Q: What is the target, and where does the binder sit on it?

A: The target is a fibrinogen C-terminal domain-containing protein from the mussel Mytilus. The site combines helices, strands and loops, and a 72-residue, three-helix minibinder is modelled against it. All structures and binding changes here come from computation, with nothing measured at the bench.

Q: Here is the target sequence: MRFDLRSLVFENGTLGTQFGHDAMWYCKRLGNSPTCLSSYTAFTVQRRYDGTVDFYRFWDDYKTGFGNIAGEHWLGNDNLHVILRQRSYQVRFDFEDFAGNTSYAVYSTLYVGDESTNYKLNLTGYYGTAGNSMVSTGGISLTGTMFSTRDRDNDLGEKNCAIIKGGAWWYHSCSLANINGLYSEKDSNRAVHWKLWRGKTGLKKTMMMIKPKP

And here is the starting binder, our first parent sequence: MSEEQMRRINKAALIGVFMVLEGRRQGRDPNQVRKEVRKQLRDDGFTKLEIAFSMLYINAMPIEILAEMKRQ

Predicted structure:
């Protein structure tokens, strides 16, 4: 039997029959339905925890995605758009500071346009313990804004917010949220931060997850 | 999502996982390998939807799960 996965997958057409025992174990690890994908309820689109992946990247990398499998990563704005278009999604952010304290933010509606809209954001329905850093009524609101990177300035300010903040996001002029910023333990405008929770103090962990609405 | 579509997404994800693991063994830039995965999946005829979900699935497969599969 050939061990070339691509040849095996083409010849058989089903995943489980090629890896029998391994496919069943694989499905168990992913919340184990016979179809695997029907068992999970949330998808990770962004993760930070150790600073090993550089997030100060160009438009093309944010478009297509980058980072390590099972590690720090950004899913990709094209992938995110395609998924979010299929049905209604909510988004959850989990945070951890370097002291081990945790918090979270949920937005009950998340949508992101395609590249022709510069991935325009629609975000509503905040609840959580971290504070509403993305749709603040007393400050900068990011719903309706476009995605910006260091090489593609779509923000509403005079200066390139992605350069100022050391990352990429749906910047206005600029943002109270900066989870794609530089990984740093220190206070910095360019650090990974969620301002309404810990100011500009760098965060140890972030996880951005999407989940279908019922 | 139909069972047939889920099977295709799983197929795409496994192709991607093996390409990522091989690239890691070769010491290659993981971002370049990820781009090659997307290109390979497009060339193999997977739809944009199937590729998008496969990338979620690839990212959800922990390294320890893959190591356990290898030990069998």
């Amino acid at each position: 039997m050939r061990f070339d996965l691509r040849s095996l997958v083409f010849e058989n057409g089903t995943l489980g029959t090629q890896f029998g025992h391994d496919a069943m174990w694989y499905c168990k690890r992913l919340g184990n339905s016979p179809t695997c994908l029907s068992s999970y309820t949330a998808f990770t689109v962004q993760r930070r925890y150790d600073g090993t992946v550089d997030f100060y990247r160009f438009w093309d990398d944010y478009k297509t995605g980058f980072g390590n499998i099972a590690g720090e990563h950004w899913l990709g704005n094209d992938n995110l758009h395609v998924i979010l278009r299929q049905r209604s999604y909510q988004v959850r952010f989990d945070f951890e500071d370097f002291a081990g304290n945790t918090s979270y933010a949920v937005y009950s509606t998340l949508y992101v346009g395609d590249e022709s809209t510069n991935y325009k954001l629609n975000l509503t329905g905040y609840y959580g313990t971290a504070g509403n850093s993305m749709v603040s009524t007393g400050g900068i609101s990011l719903t309706g804004t476009m995605f910006s990177t260091r090489d593609r300035d779509n923000d509403l300010g005079e200066k390139n917010c992605a350069i100022i903040k050391g990352g990429a996001w749906w910047y206005h002029s600029c943002s109270l949220a900066n989870i794609n910023g530089l990984y740093s333990e220190k206070d910095s405008n360019r650090a990974v931060h969620w301002k309404l929770w810990r100011g500009k103090t760098g965060l140890k962990k972030t996880m951005m997850m999407i989940k279908p609405k019922p | 999502m139909s069972e047939e579509q889920m099977r295709r997404i799983n197929k795409a994800a496994l192709i991607g996982v093996f390409m990522v693991l091989e690239g890691r063994r070769q010491g290659r830039d993981p971002n370049q390998v990820r781009k090659e995965v997307r290109k390979q999946l497009r060339d193999d005829g997977f739809t944009k939807l199937e590729i998008a979900f496969s990338m979620l699935y690839i990212n959800a497969m922990p390294i320890e799960i893959l190591a356990e599969m290898k030990r069998q």

What does M61L, in the binder's third helix, do?

A: Predicted binding is about the same. Met61 rests against the target's Tyr26, while leucine finds no lasting partner and the binder shifts. That contact appears dispensable, and the parent sequence keeps methionine.

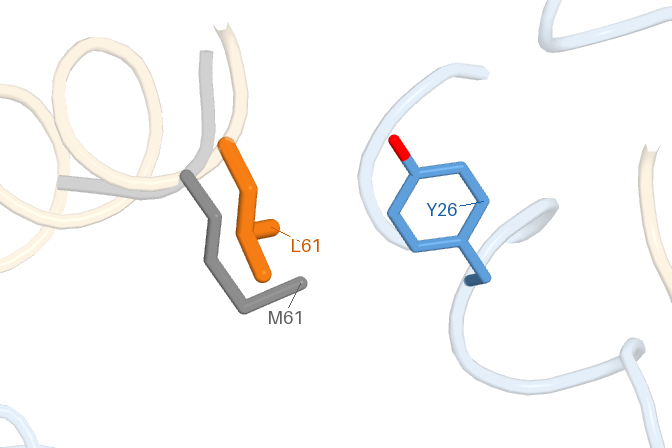
M61L beside target Tyr26, with the old side chain gray, the new one orange and the target's residues blue. Each close-up shows one of several predicted models, with close polar atoms joined by dashes; only those that persist from model to model count as bonds in the text.

Q: And Q72Y, at the binder's C-terminus?

A: It makes no appreciable difference to predicted binding. Gln72 has no regular contact, whereas tyrosine reaches target Phe3. In the altered pose, binder Ala60 makes a backbone hydrogen bond to target Tyr40, and binder Glu68 meets target Leu30. The extra contacts bring no evident benefit, so glutamine stays.

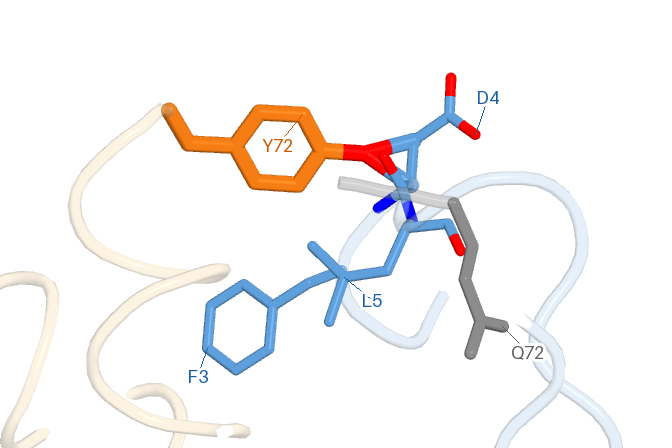
Q72Y near target Phe3, Asp4 and Leu5, with the old binder superimposed on the new pose.

Q: What about R34F, in the second helix?

A: Predicted binding is much stronger, and this candidate becomes the parent sequence. Arg34 lies against target Phe66 and hydrogen-bonds to the backbone of Gly67. Phenylalanine gives up that bond but, as the binder resettles, covers target Gly65, Phe66 and Ile69. An aromatic ring probably suits this largely nonpolar patch better than a flexible, charged side chain.

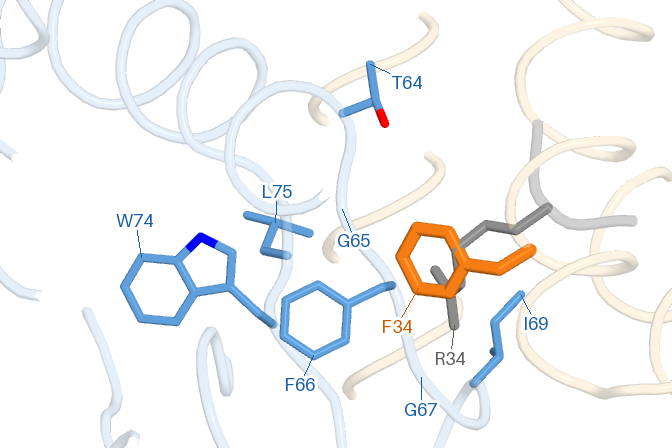
R34F among target residues including Gly65, Phe66, Gly67 and Ile69.

Q: How does F18E, in the first helix, fare?

A: It is predicted to improve binding and is carried forward. Phe18 touches target Phe3 and Leu5, while glutamate has no consistent partner. The binder moves, bringing its Ile63 against target Ala70. Releasing the target's N-terminal segment may allow a better overall fit, though the contacts alone don't explain the gain.

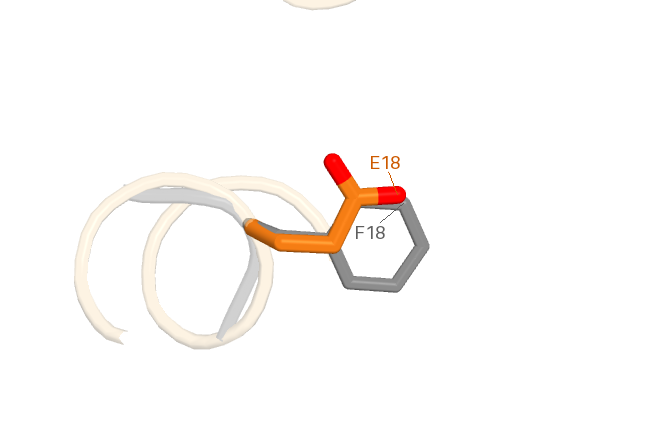
F18E with the old binder overlaid on the new pose and no target residue near enough to draw.

Q: What happens with M69V, near the end of the third helix?

A: Predicted binding hardly changes, so Met69 remains. Methionine makes no persistent contact, and valine meets target Leu5 in a shifted pose. This small hydrophobic contact seems to add little.

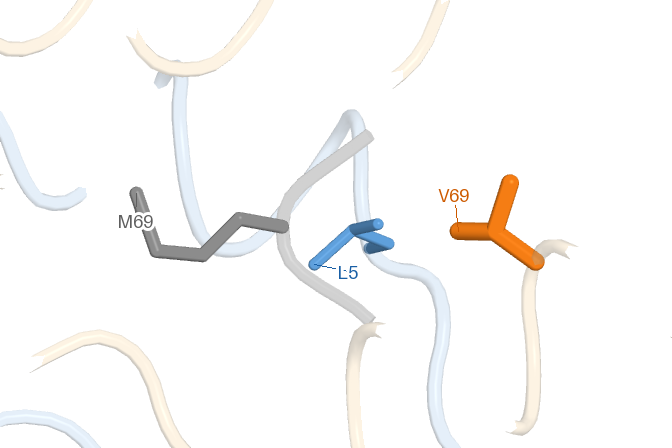
M69V beside target Leu5, with the old binder aligned to the new pose.

Q: And M55L, earlier in that helix?

A: This candidate has stronger predicted binding and takes over as the parent sequence. Met55 leans on target Ile69, while leucine only grazes Ile69, Leu75 and Asn79. As the pose adjusts, binder Arg38 gains a hydrogen bond to the backbone of target Gly65, and binder Asn59 switches its hydrogen bond from the backbone of target Ala70 to that of Ile69. Binder Val20 and Asn59 lose their packing against target Ile69 and His73, respectively. The benefit may come from this reseating more than from leucine's own contacts.

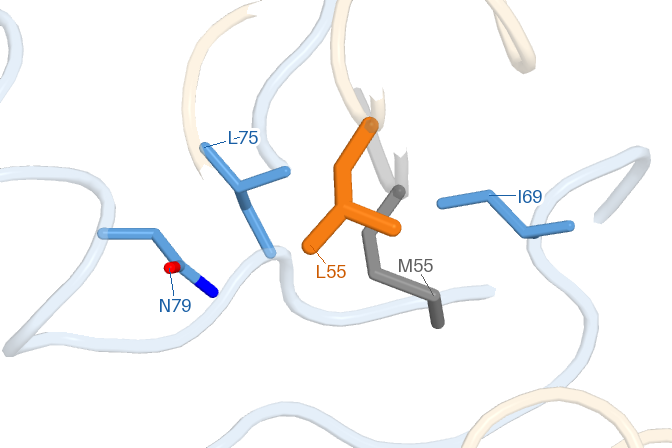
M55L with target Ile69, Leu75 and Asn79.

Q: What does L66R do in the third helix?

A: It leaves predicted binding roughly level and is not kept. Leu66 contacts target Phe3 and Leu8, but arginine holds on to nothing once the binder shifts. Again, the target's N-terminal segment appears to contribute little.

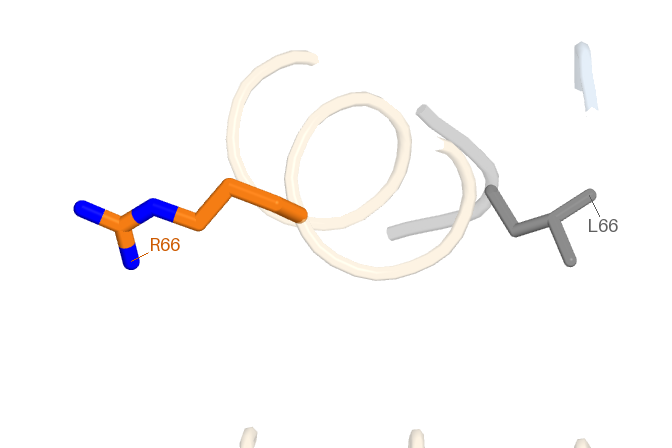
L66R with the old binder placed on the new pose and no target residue within drawing range.

Q: How about P30Q, at the start of the second helix?

A: Predicted binding is much weaker, so Pro30 stays. Both residues touch target Asn68, but the pose changes. Binder Leu56 loses target Leu75, and binder Asn59 loses its hydrogen bond to the Ile69 backbone, although binder Val20 and Asn59 regain target Ile69 and His73. Proline's rigid ring may set the start of the helix in a way glutamine cannot.

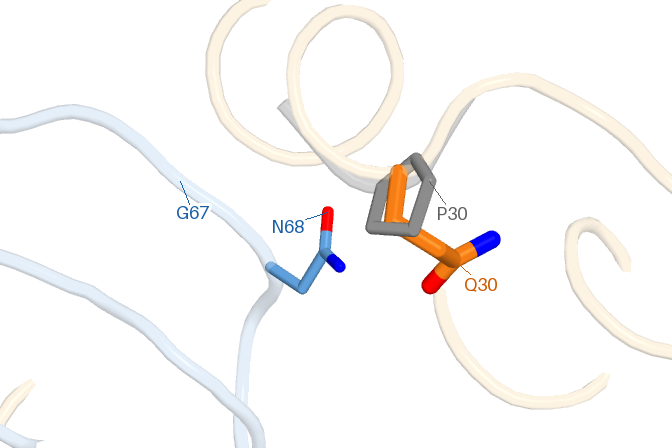
P30Q next to target Gly67 and Asn68.

Q: And A60Y, in the third helix?

A: There is little change in predicted binding. Ala60 makes a backbone hydrogen bond to target Tyr40, whereas tyrosine lies against target Thr41 and Phe43 and hydrogen-bonds to Thr44. Meanwhile, binder Leu56 moves from target Leu75 to Ile210. The gains and losses may cancel, and alanine is retained.

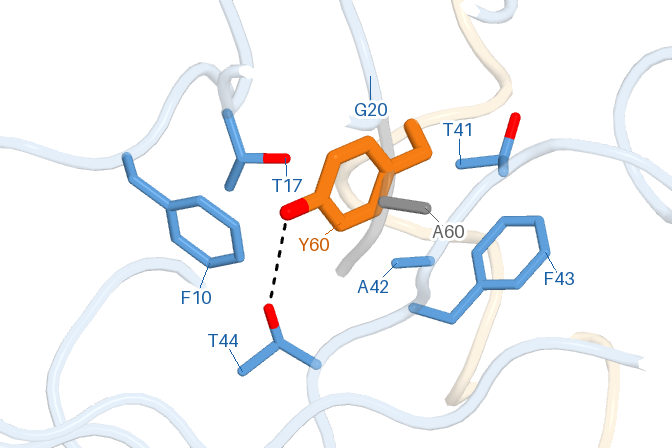
A60Y among target residues including Thr41, Phe43 and Thr44.

Q: What comes of A52Q, in the same helix?

A: It is predicted to impair binding severely and is dropped. Ala52 nestles against Asn79, Val82 and Ile83 on a target helix. The glutamine candidate cannot be placed reliably, so its contacts are unknown. A plausible reading is that the two helices approach too closely for a longer, polar side chain.

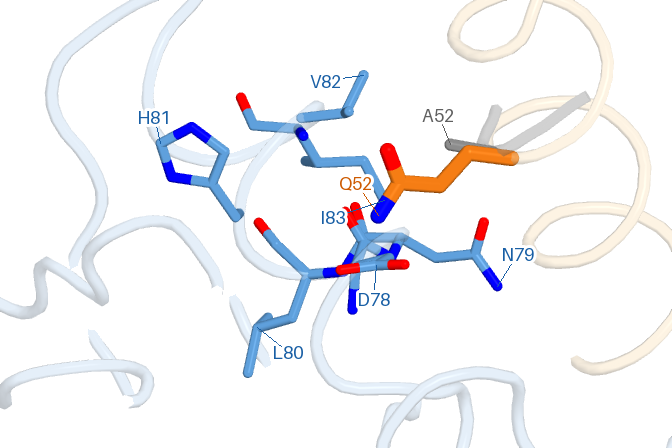
A52Q overlaid on the earlier design's pose, near target Asn79, Val82 and Ile83.

Q: What about N10M, in the first helix?

A: Predicted binding is essentially unchanged. The pose moves, but neither asparagine nor methionine keeps in touch with the target, which may be why the exchange matters so little. The parent sequence keeps Asn10.

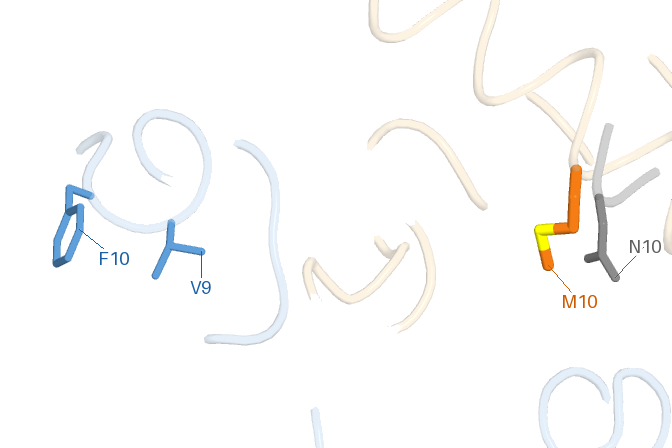
N10M with target Val9 and Phe10.

Q: How does F34N, in the second helix, compare?

A: Binding is predicted to be far weaker, and Phe34 is kept. Asparagine hydrogen-bonds to the backbone of target Gly67 and still touches Ile69, but the ring's contacts with Gly65 and Phe66 disappear. In the shifted pose, binder Asn59 also loses its bond to the Ile69 backbone. Arginine and asparagine both bond to Gly67 and both trail phenylalanine, suggesting that nonpolar coverage matters more here.

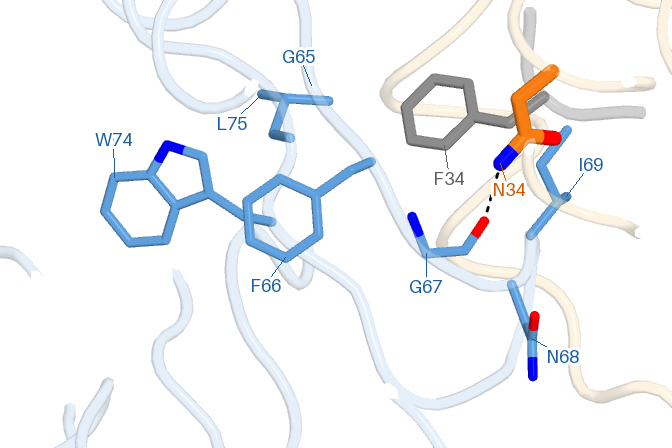
F34N beside target residues including Gly65, Phe66, Gly67 and Ile69.

Q: And A60H, in the third helix?

A: Predicted binding stays about level. In place of alanine's backbone bond to target Tyr40, histidine bonds to the backbone of target Ala42 and rests on Phe43 and Thr44. The shift also returns binder Val20 to target Ile69. The position seems to accept either ring without profiting from it, so Ala60 stays.

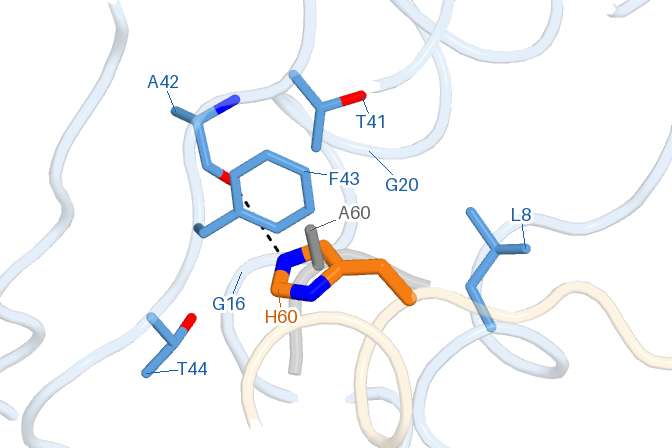
A60H near target Ala42, Phe43 and Thr44.

Q: What does I65Y do, further along that helix?

A: It is predicted to leave binding much as it is, and is not adopted. Ile65 has no stable partner in this parent sequence, while tyrosine reaches target Met24. Binder Ala60 and Ile63 also pick up target Phe43 and Val9, respectively, as the pose changes. Why these additions don't help is unclear.

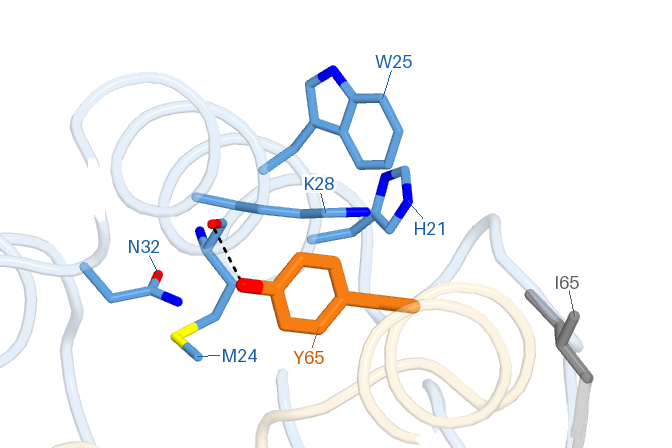
I65Y near target His21, Met24 and Trp25, with the old binder superimposed on the new pose.

Q: And P62L, also in the third helix?

A: Predicted binding is stronger, and the substitution joins the parent sequence. Pro62 contacts target Trp25, whereas leucine settles on Ala70. The binder repositions so that its first helix gains contacts: Glu3 with target Pro34, Met6 with target Leu37, and Arg7 with target Asn32. Proline within a helix interrupts backbone hydrogen bonding, so replacing it may give the bundle a better-fitting shape.

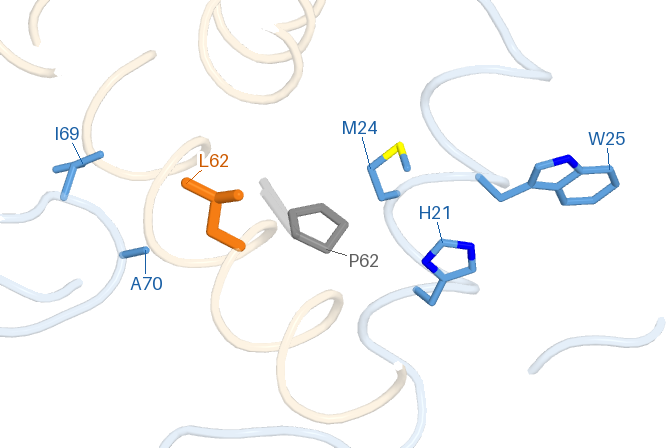
P62L among target residues including Trp25, Ile69 and Ala70.

Q: What is the effect of E18W, in the first helix?

A: Predicted binding is similar, so glutamate stays. In the current parent sequence, Glu18 forms a salt bridge with target Lys28, while tryptophan instead meets target Phe19. Binder Leu14 moves from target Lys28 to Ala23, and binder Asn10 loses its contacts with target Gly31 and Asn32. New hydrophobic packing may roughly offset the lost polar interactions.

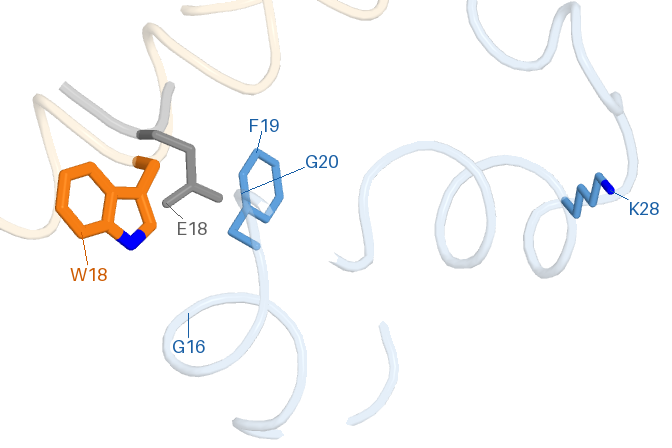
E18W with target Gly16, Phe19, Gly20 and Lys28.

Q: How does E64A, in the third helix, turn out?

A: It has little effect on predicted binding and is set aside. Glu64 sits against target Gly20 and Tyr40 and hydrogen-bonds to the tyrosine. Alanine touches target Met24 instead, while binder Ile65 and Glu68 lose target Met24 and His21, respectively. The hydrogen bond does not appear essential.

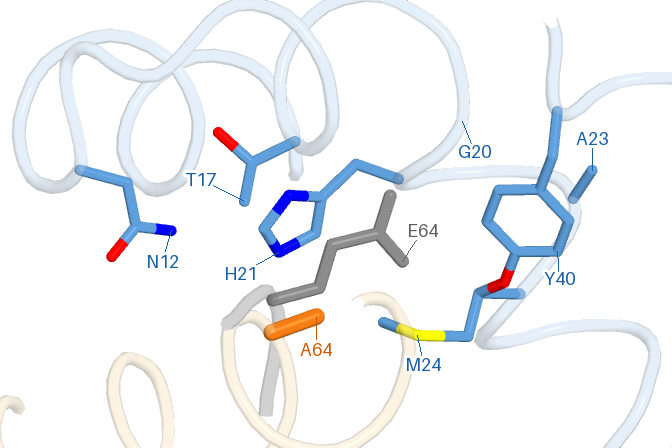
E64A near target Gly20, His21, Met24 and Tyr40.

Q: And E64N, at the same position?

A: Predicted binding again holds about steady, and Glu64 remains. The shorter asparagine only brushes target Arg6, Gly20 and Tyr40, without glutamate's hydrogen bond. Neither charge nor length seems to matter much among the three residues compared here.

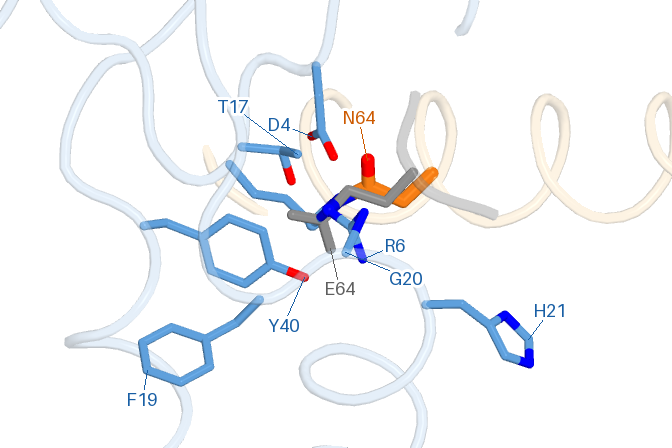
E64N among target residues including Arg6, Gly20 and Tyr40.

Q: Which candidate ranks best overall?

A: The one carrying F18E+R34F+M55L+P62L. Its predicted binding is far stronger than the starting binder's, and its interface is modelled with confidence.

Its sequence is: MSEEQMRRINKAALIGVEMVLEGRRQGRDPNQVFKEVRKQLRDDGFTKLEIAFSLLYINAMLIEILAEMKRQ

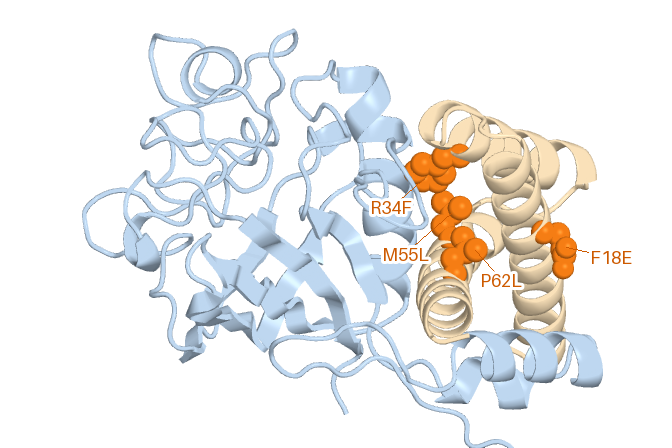
The whole final complex, with the target pale blue, the binder pale orange and the side chains of F18E+R34F+M55L+P62L as orange spheres.

Q: What does this target want from a binder?

A: The predictions favor a close fit along the target loop from Thr64 to Ala70. That means an aromatic ring at binder position 34, proline at 30, and the polar Asn31, Arg38 and Asn59 hydrogen-bonding to the loop's backbone.

In the binder's third helix, they favor a small alanine at 52, and leucine over methionine at 55 and over proline at 62. Binder Leu49, Phe53, Leu56 and Tyr57 add a hydrophobic face against target residues including Phe43, Leu75, Val82 and Ile83, although no substitution tests them or the three polar residues. At binder position 18, glutamate ranks above phenylalanine, but tryptophan does about as well as glutamate in a later parent sequence, so charge is not clearly required.

The predictions argue against polar side chains at 34, and against glutamine at 30 or 52. They give little reward for larger rings at 60, or for extra contacts between the binder's C-terminal end and the target's N-terminal segment.